# Fitting a minibinder to a GSKIP domain-containing protein

The binder covers a mostly helical surface near the C-terminal end of its target, a GSKIP domain-containing protein from Pterygota, the winged insects. A phenylalanine and several leucines form a nonpolar strip there, bordered by charged and polar side chains. The 92-residue minibinder meets this surface with its first and third helices.

Target sequence: MAKEINDVLLEEDQWKEEAAAVVQDVKDHLKEIRVSEILRGNEREIHFNLTTLEENTFCVQLSSSGFRIVSRSYDTNSISDGPSFETPYSLLNSISEKFKESFGHALEAKLQALQGT

Starting binder sequence: SEELKRLADEIIDMLRLPNPEEYLIEMLGVMEEILEAFKDDDAILAFALDFGEALGQFIKVWSPDADLRKYGIAYAKEQKRRHEAVLAKMAQ

Here is the predicted structure of the unmutated complex.
């Protein structure tokens, strides 16, 4: 019993840290991304609400199966049979052309500054 | 310089491909060429190390390979450390 309680607490902290890392890694290339506080699936699932630079909205589930679009509306899980992606970046690349362009342009800009030295 | 422009253009060309995540190891190879070619020019080296940190973070974010993502994290930390060291040297 005590071990199971400790395991649950550790998993929740790990999921929160992973979710925070995902948000931090991609937020500058989206209009909005944050963890859903309303849609709490099982203790092994986290949901993100995000809006792409194209202004399209999605709810994305992170689980042991990877990242999956579960709705085109915030705080909703209505799509049960979409593809899973191993990384948030492959998912975002599949739904947002401007995400890929924004990430690449930022890196390219640094290279162009280097060329000018 | 022509050499710096050529090497940087190689990485830019790979970034512009539809699937740049398939060329991360090649980008690292070109990055190593840049760092070696300009190791004695502190101003260029500082800019190159700053870019190297950003490349490591790109690999962390974009690699489908978990081992390469871990390498990207470590690479970014090392280039940042070297960048700070070069800037400190230049300030003396």
């Amino acid at each position: 019993m005590a071990k199971e309680i400790n395991d649950v607490l550790l998993e929740e902290d790990q999921w929160k840290e992973e979710a925070a890392a995902v948000v931090q890694d991609v937020k500058d290339h989206l209009k909005e991304i944050r963890v859903s506080e309303i849609l709490r699936g099982n203790e092994r699932e986290i949901h993100f609400n995000l809006t792409t630079l194209e202004e399209n909205t999605f709810c994305v589930q992170l689980s042991s199966s990877g990242f999956r679009i579960v709705s085109r509306s915030y705080d909703t899980n209505s799509i049960s049979d979409g593809p899973s992606f191993e990384t948030p970046y492959s998912l975002l690349n599949s739904i947002s052309e401007k995400f890929k362009e924004s990430f690449g342009h930022a890196l390219e800009a640094k290279l162009q500054a280097l060329q000018g030295t | 310089s022509e050499e710096l422009k050529r090497l940087a253009d190689e990485i830019i060309d790979m970034l512009r491909l539809p699937n740049p995540e398939e060329y991360l190891i090649e980008m690292l190879g070109v990055m190593e060429e840049i760092l070696e070619a300009f190791k004695d020019d502190d101003a260029i080296l500082a800019f190159a190390l700053d870019f190297g940190e950003a490349l490591g973070q790109f690999i962390k974010v974009w690699s489908p390979d978990a081992d390469l993502r871990k390498y990207g994290i470590a690479y970014a930390k090392e280039q940042k450390r070297r960048h700070e060291a070069v800037l400190a040297k230049m300030a003396q």

The structures and the changes in binding described here are all computed, not measured. Each variant is made from, and compared with, the baseline, meaning the best design up to that point.

## 1. Glutamine in place of Asp9

What is the net effect of glutamine in place of the binder's Asp9? None is predicted, and the baseline stays.

Asp9, in helix 1, hydrogen-bonds to the target's Gln115, and glutamine does the same. The bond apparently needs no negative charge.

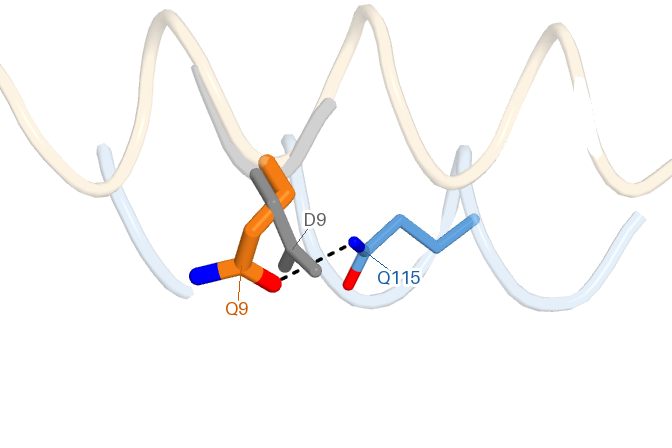
Glutamine (orange) in place of Asp9 (gray), with the target's Gln115 (blue). Each close-up shows one of several predicted models, with close polar atoms joined by dashes; the description keeps to bonds found in a majority of the models.

## 2. Valine in place of Ala54

What is valine in place of the binder's Ala54 likely to do? It is predicted to diminish binding, so alanine stays.

Ala54, in helix 3, rests against the target's Lys110. The variant cannot be placed reliably on the target, so its contacts are unknown. A branched side chain may need more room than this spot offers.

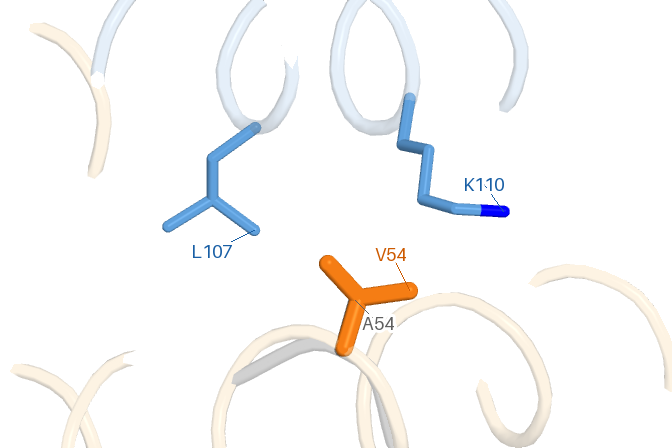
Valine in place of Ala54, overlaid on the baseline's pose, with the target's Leu107 and Lys110.

## 3. Tyrosine in place of Asp50

With tyrosine in place of Asp50, would the binder hold the target more firmly? No, less firmly, by the prediction.

Asp50, in helix 3, forms a salt bridge with the target's Lys110. Tyrosine cannot supply that negative charge, which may explain the loss, though the variant's position on the target is uncertain. The mutation is dropped.

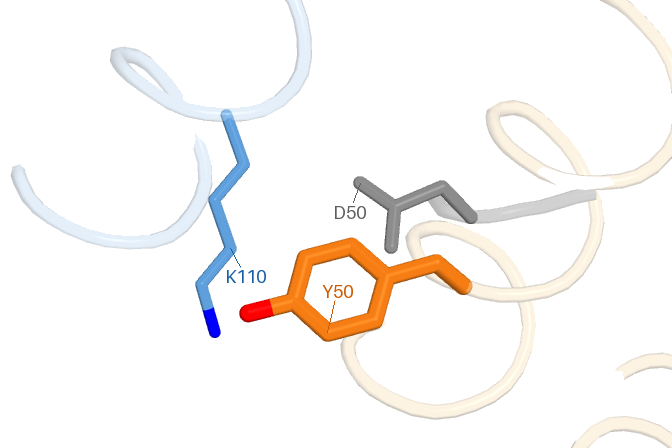
Tyrosine in place of Asp50, beside the target's Lys110.

## 4. Glutamine in place of Asp50

What's the verdict on glutamine in place of the binder's Asp50? Unfavourable, with weaker predicted binding, so Asp50 remains.

Again there is no dependable structure to inspect. Glutamine and tyrosine differ greatly in shape but are both uncharged, which suggests that the salt bridge to the target's Lys110 matters.

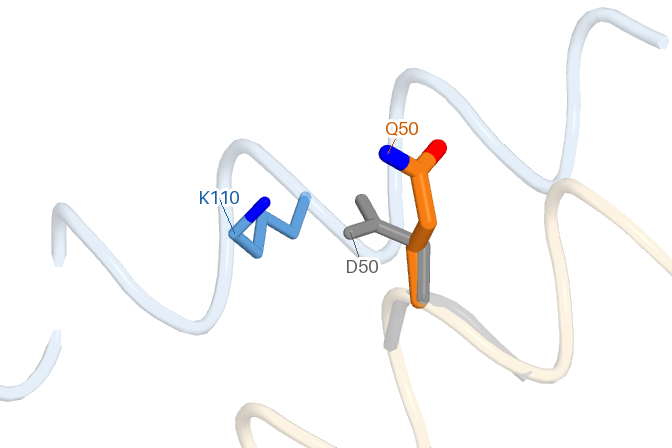
Glutamine in place of Asp50, overlaid on the baseline's pose, with the target's Lys110.

## 5. Valine in place of Ile12

Would the variant with valine in place of Ile12 bind less well than the baseline? Yes, it is predicted to, and it is set aside.

The binder's Ile12, in helix 1, lies against the target's Glu108 and Leu111. Valine is one carbon smaller and may leave a gap, although the variant's placement is too uncertain to confirm this.

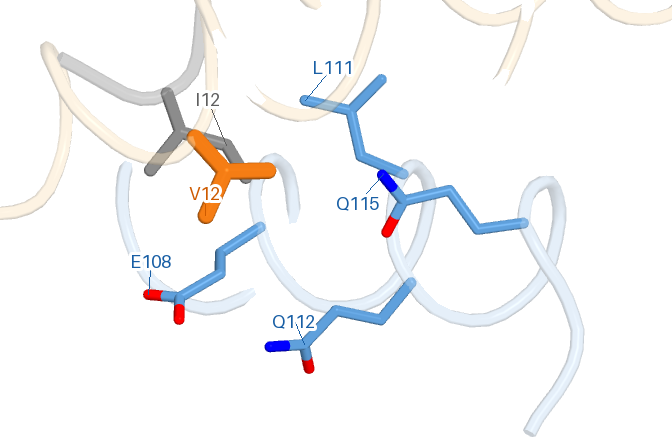
Valine in place of Ile12, with the target's Glu108, Leu111, Gln112 and Gln115.

## 6. Tyrosine in place of Val61

Which word fits binding with tyrosine in place of the binder's Val61: stronger or weaker? Neither; the predictions are about equal, and valine stays.

Val61, in helix 3, touches the target's Asp25, Tyr89 and Phe103. Tyrosine keeps the first two, trades Phe103 for the target's Ala21, and hydrogen-bonds to Asp25. The gains may simply offset the lost nonpolar contact.

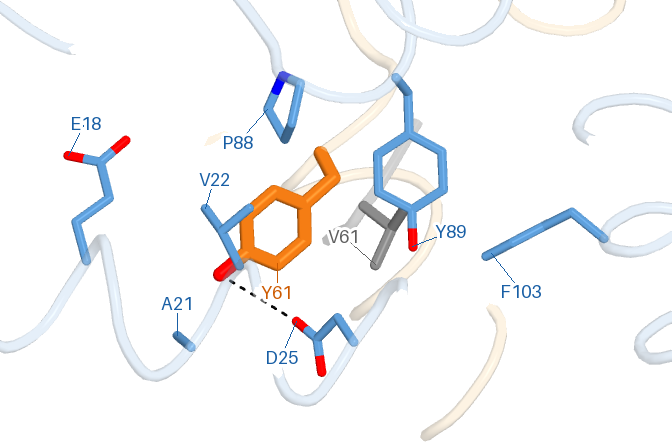
Tyrosine in place of Val61, among target residues including Ala21, Asp25, Tyr89 and Phe103.

## 7. Arginine in place of Lys60

What is the net effect of arginine in place of the binder's Lys60? No real change in computed binding, so the baseline stands.

Lys60, in helix 3, forms a salt bridge with the target's Asp25. Arginine loses it and only grazes the target's Tyr89, while the binder's Leu15 and Arg16 gain packing against the target's Glu108. Either these contacts compensate or the bridge contributes little.

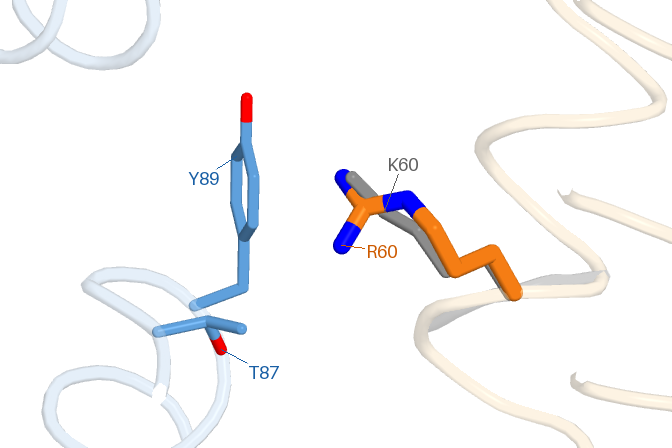
Arginine in place of Lys60, with the baseline overlaid on the variant's pose beside the target's Thr87 and Tyr89.

## 8. Threonine in place of Phe51

What is threonine in place of the binder's Phe51 likely to do? It is predicted to enhance binding greatly, and this variant becomes the baseline.

Phe51, in helix 3, contacts the target's Leu107, Lys110 and Leu111. Threonine keeps Lys110 and Leu111 and meets Leu114 instead of Leu107. Elsewhere, the binder's Leu15, Ile34 and Asp50 gain packing against the target's Glu108, Leu114 and Lys110, respectively, while its Val61 loses touch with the target's Tyr89.

A large aromatic ring might seem a natural match for leucines, but only if there is room for it. The spread of new contacts suggests that the ring crowds the interface, and that compact threonine lets the surrounding residues settle closer.

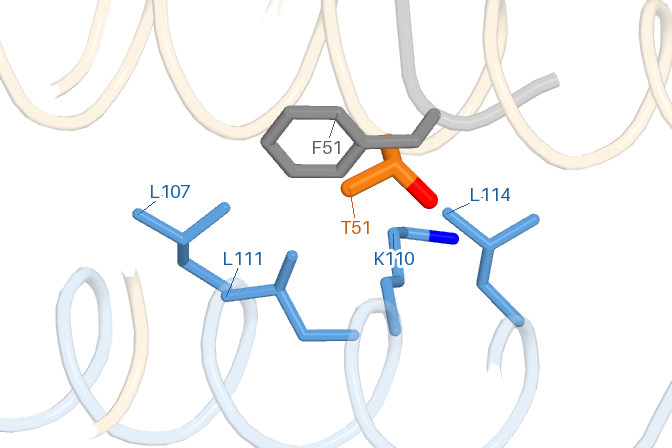
Threonine in place of Phe51, with the target's Leu107, Lys110, Leu111 and Leu114.

## 9. Glutamine in place of Phe47

With glutamine in place of Phe47, would the binder hold on more firmly? No, its predicted grip is about the same, and Phe47 stays.

Both side chains reach from helix 3 to Thr117, in the target's terminal loop, so this contact seems not to require a ring. The binder's Ile34 loses contact with the target's Leu114 at no evident cost.

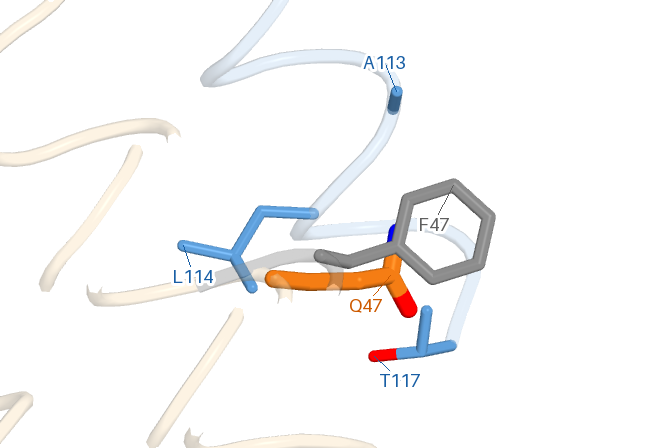
Glutamine in place of Phe47, with the target's Ala113, Leu114 and Thr117.

## 10. Arginine in place of Trp62

What's the verdict on arginine in place of the binder's Trp62? Neutral: predicted binding is essentially unchanged, and tryptophan remains.

Trp62, in helix 3, lies against the target's Lys100 and hydrogen-bonds to its backbone. Arginine does both, but brings a positive charge near that lysine. The binder's Arg69 gains a salt bridge to the target's Glu86, and its Val61 exchanges the target's Phe99 and Lys100 for Tyr89. These effects may cancel.

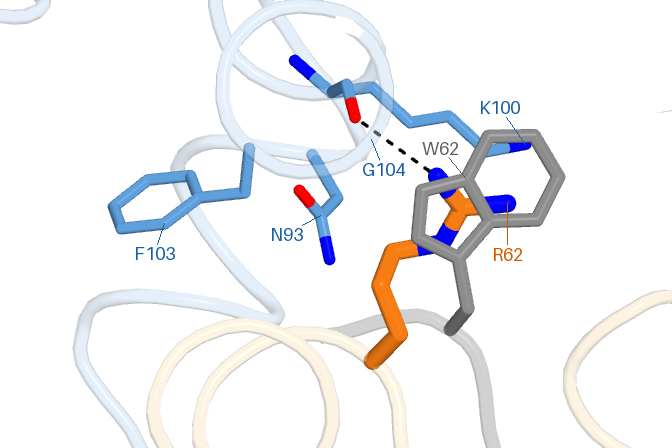
Arginine in place of Trp62, with the target's Asn93, Lys100, Phe103 and Gly104.

## 11. Tyrosine in place of Arg16

Would the variant with tyrosine in place of Arg16 bind less well? No, it is expected to bind about as well, leaving the baseline unchanged.

The binder's Arg16, in helix 1, forms a salt bridge with the target's Glu108. Tyrosine offers Glu108 a hydrogen bond and packing instead, apparently a fair exchange. Meanwhile, the binder's Ile12 loses contact with Glu108, and its Thr51 gains a hydrogen bond to the backbone of the target's Lys110.

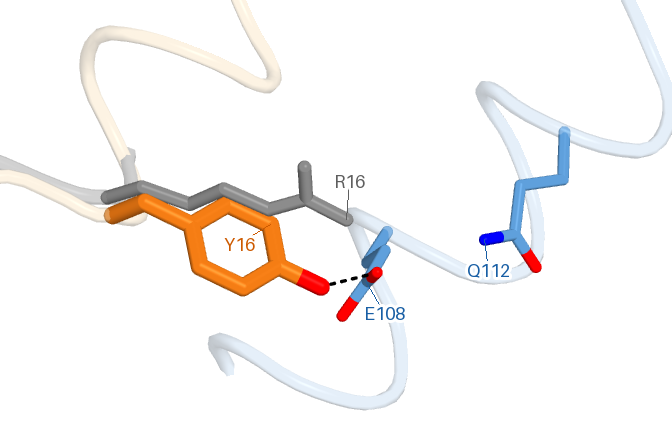
Tyrosine in place of Arg16, with the target's Glu108 and Gln112.

## 12. Tyrosine in place of Asp9

Is binding stronger or weaker with tyrosine in place of the binder's Asp9? Neither, as computed, so Asp9 stays.

Tyrosine leans on the target's Gln115 rather than hydrogen-bonding to it, and the binder's Lys5 loses its backbone hydrogen bond to the same residue. The binder's Ile12 gains contact with the target's Gln112. Added packing may balance the lost bonds.

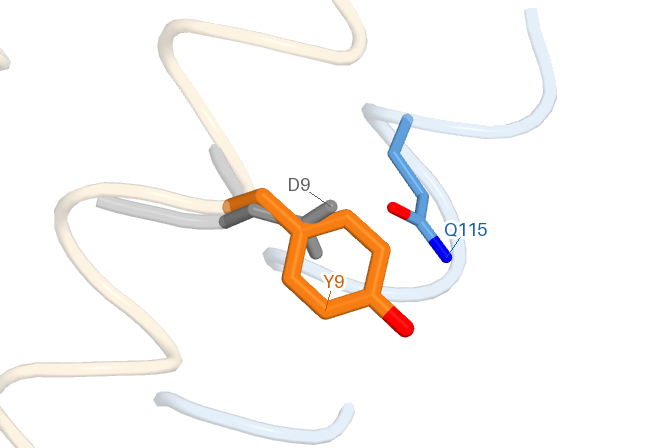
Tyrosine in place of Asp9, beside the target's Gln115.

## 13. Valine in place of Lys60

What is the net effect of valine in place of the binder's Lys60? A net gain in predicted binding, so Val60 joins Thr51 in the baseline.

Going into this variant, Lys60 pairs with the target's Asp25 and touches its Tyr89. Valine gives up the salt bridge but keeps Tyr89, and the neighbouring Val61 regains Tyr89 while leaving the target's Phe99.

A short nonpolar side chain may let both valines fit against the ring. An exposed salt bridge can be worth little, since water also satisfies the charges, and that would fit the neutral result with arginine here.

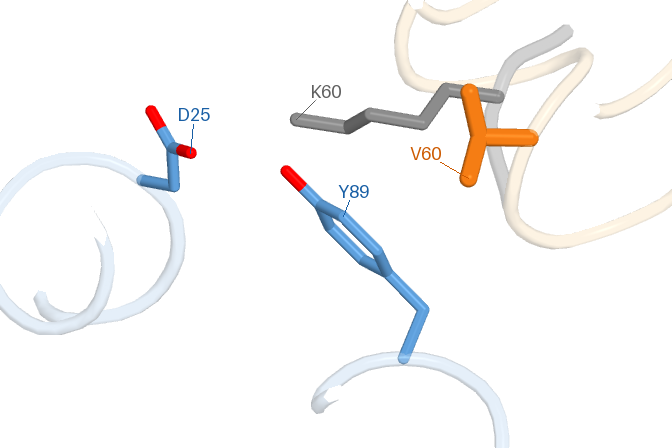
Valine in place of Lys60, with the target's Asp25 and Tyr89.

## 14. Leucine in place of Ile73

What is leucine in place of the binder's Ile73 likely to do? Likely nothing, the prediction says, and it is not kept.

Ile73, in helix 4, has no consistent contact with the target, and leucine only brushes the target's Tyr89. The position seems too peripheral for so mild a mutation to matter.

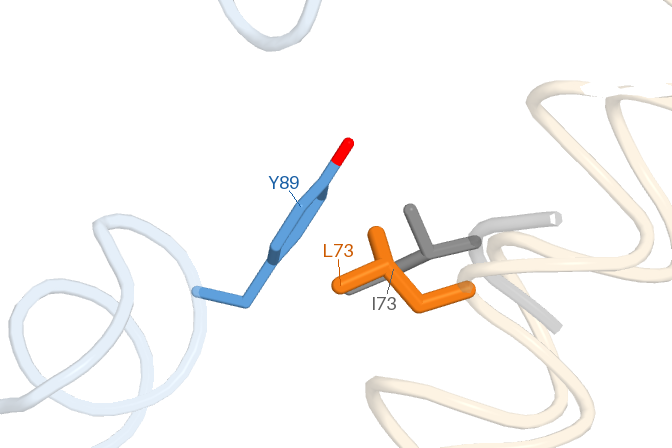
Leucine in place of Ile73, near the target's Tyr89.

## 15. Tyrosine in place of Asp9, with Val60 present

Now that the binder carries Val60, would tyrosine in place of Asp9 make it hold more firmly? No, about as firmly as before, as modelled, so Asp9 stays.

Packing again replaces the hydrogen bond to the target's Gln115, and the binder's Lys5 again loses its backbone bond. This time tyrosine hydrogen-bonds to the target's Gln112, which the binder's Ile12 also touches. Even this extra bond brings no clear advantage.

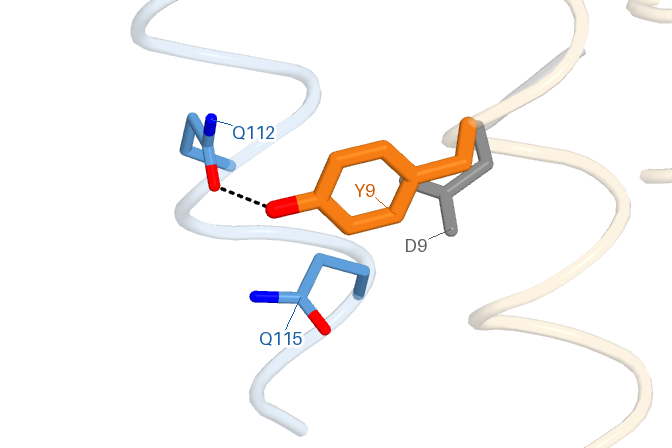
Tyrosine in place of Asp9, with the target's Gln112 and Gln115.

## 16. Phenylalanine in place of Val60

What's the verdict on phenylalanine in place of the binder's Val60? Unfavourable: predicted binding weakens, and valine is retained.

Phenylalanine still contacts the target's Tyr89, but the binder's Val61 no longer does. The larger side chain may hold its neighbour away, suggesting that size matters here as well as nonpolar character.

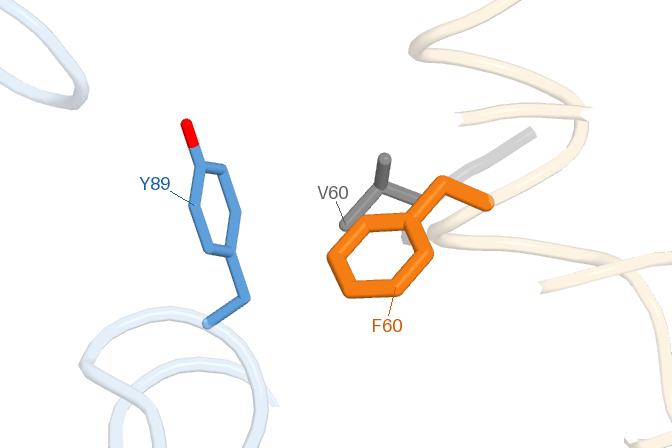
Phenylalanine in place of Val60, beside the target's Tyr89.

## 17. Asparagine in place of Arg16

Would the variant with asparagine in place of the binder's Arg16 bind less well? No, about as well by the prediction, and the baseline holds.

Short, neutral asparagine loses the salt bridge and scarcely reaches the target's Glu108. Together with the tyrosine result, this suggests that the bridge adds little.

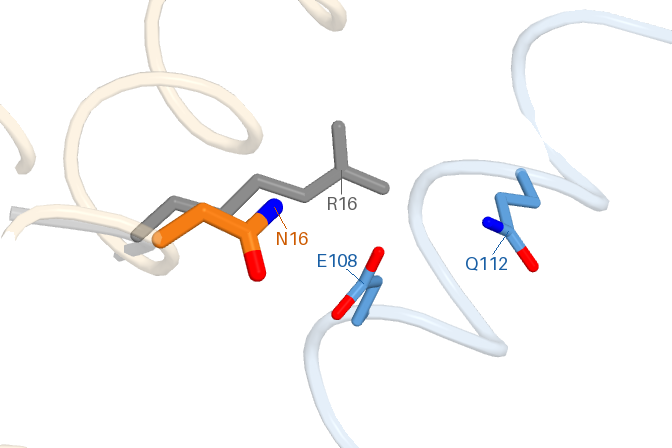
Asparagine in place of Arg16, with the target's Glu108 and Gln112.

## 18. Histidine in place of Lys5

Stronger or weaker: which describes binding with histidine in place of the binder's Lys5? Neither; it is predicted to be about equal, and lysine stays.

Either residue at this helix 1 position touches the target's Gln115 and makes a backbone hydrogen bond to it. Such a bond is probably insensitive to the side chain.

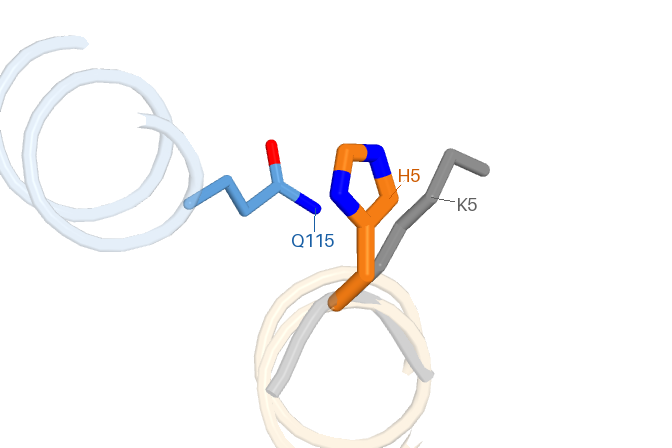
Histidine in place of Lys5, beside the target's Gln115.

## 19. Tyrosine in place of Trp62

What is the net effect of tyrosine in place of the binder's Trp62? None is predicted, so tryptophan stays.

Tyrosine preserves both the packing against the target's Lys100 and the hydrogen bond to its backbone. As with arginine, a long side chain that can donate a hydrogen bond seems sufficient.

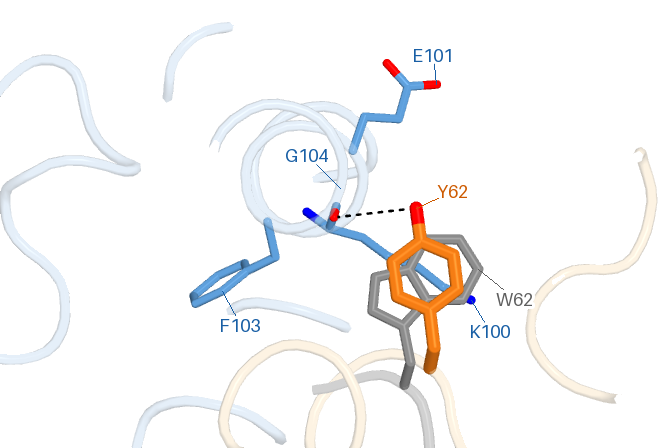
Tyrosine in place of Trp62, with the target's Lys100, Glu101, Phe103 and Gly104.

## The best design and what the target wants

The best design carries threonine in place of Phe51 and valine in place of Lys60. Its predicted binding is far better than the starting design's, and its interface is modelled with confidence.

Final binder sequence: SEELKRLADEIIDMLRLPNPEEYLIEMLGVMEEILEAFKDDDAILAFALDTGEALGQFIVVWSPDADLRKYGIAYAKEQKRRHEAVLAKMAQ

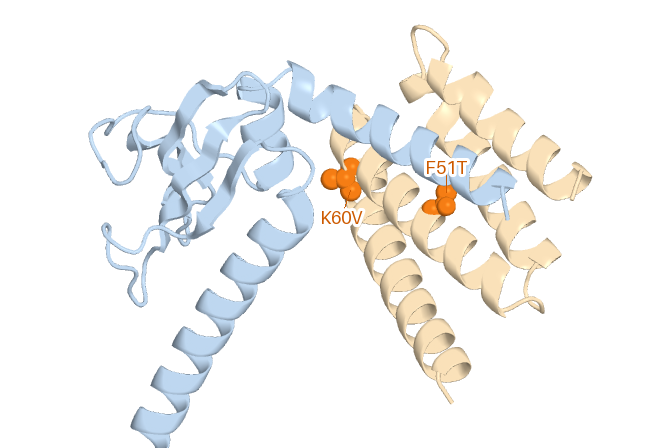
The final complex, with the target pale blue, the binder pale orange, and the binder's Thr51 and Val60 side chains as orange spheres.

The predictions favour a close fit over the target's Phe103, Leu107, Leu111 and Leu114, supplied largely by the binder's nonpolar Leu4, Ile11, Ile12, Leu15, Ala48, Ala54, Leu55, Phe58 and Val61. Along helix 3 they favour compact side chains: threonine at 51, alanine at 54, and valine at 60 beside the target's Tyr89. Smaller is not always better, since position 12 prefers isoleucine to valine.

Among the salt bridges, the predictions favour keeping the binder's negative Asp50 opposite the target's Lys110, whereas those from positions 16 and 60 appear dispensable. Binder positions 5, 9, 16, 47, 61, 62 and 73 tolerate the replacements tried, with every residue tried at 62 hydrogen-bonding to the target's backbone. The features to avoid, on these predictions, are phenylalanine at 51 or 60, extra bulk at 54, a shorter side chain at 12, and loss of the charge at 50.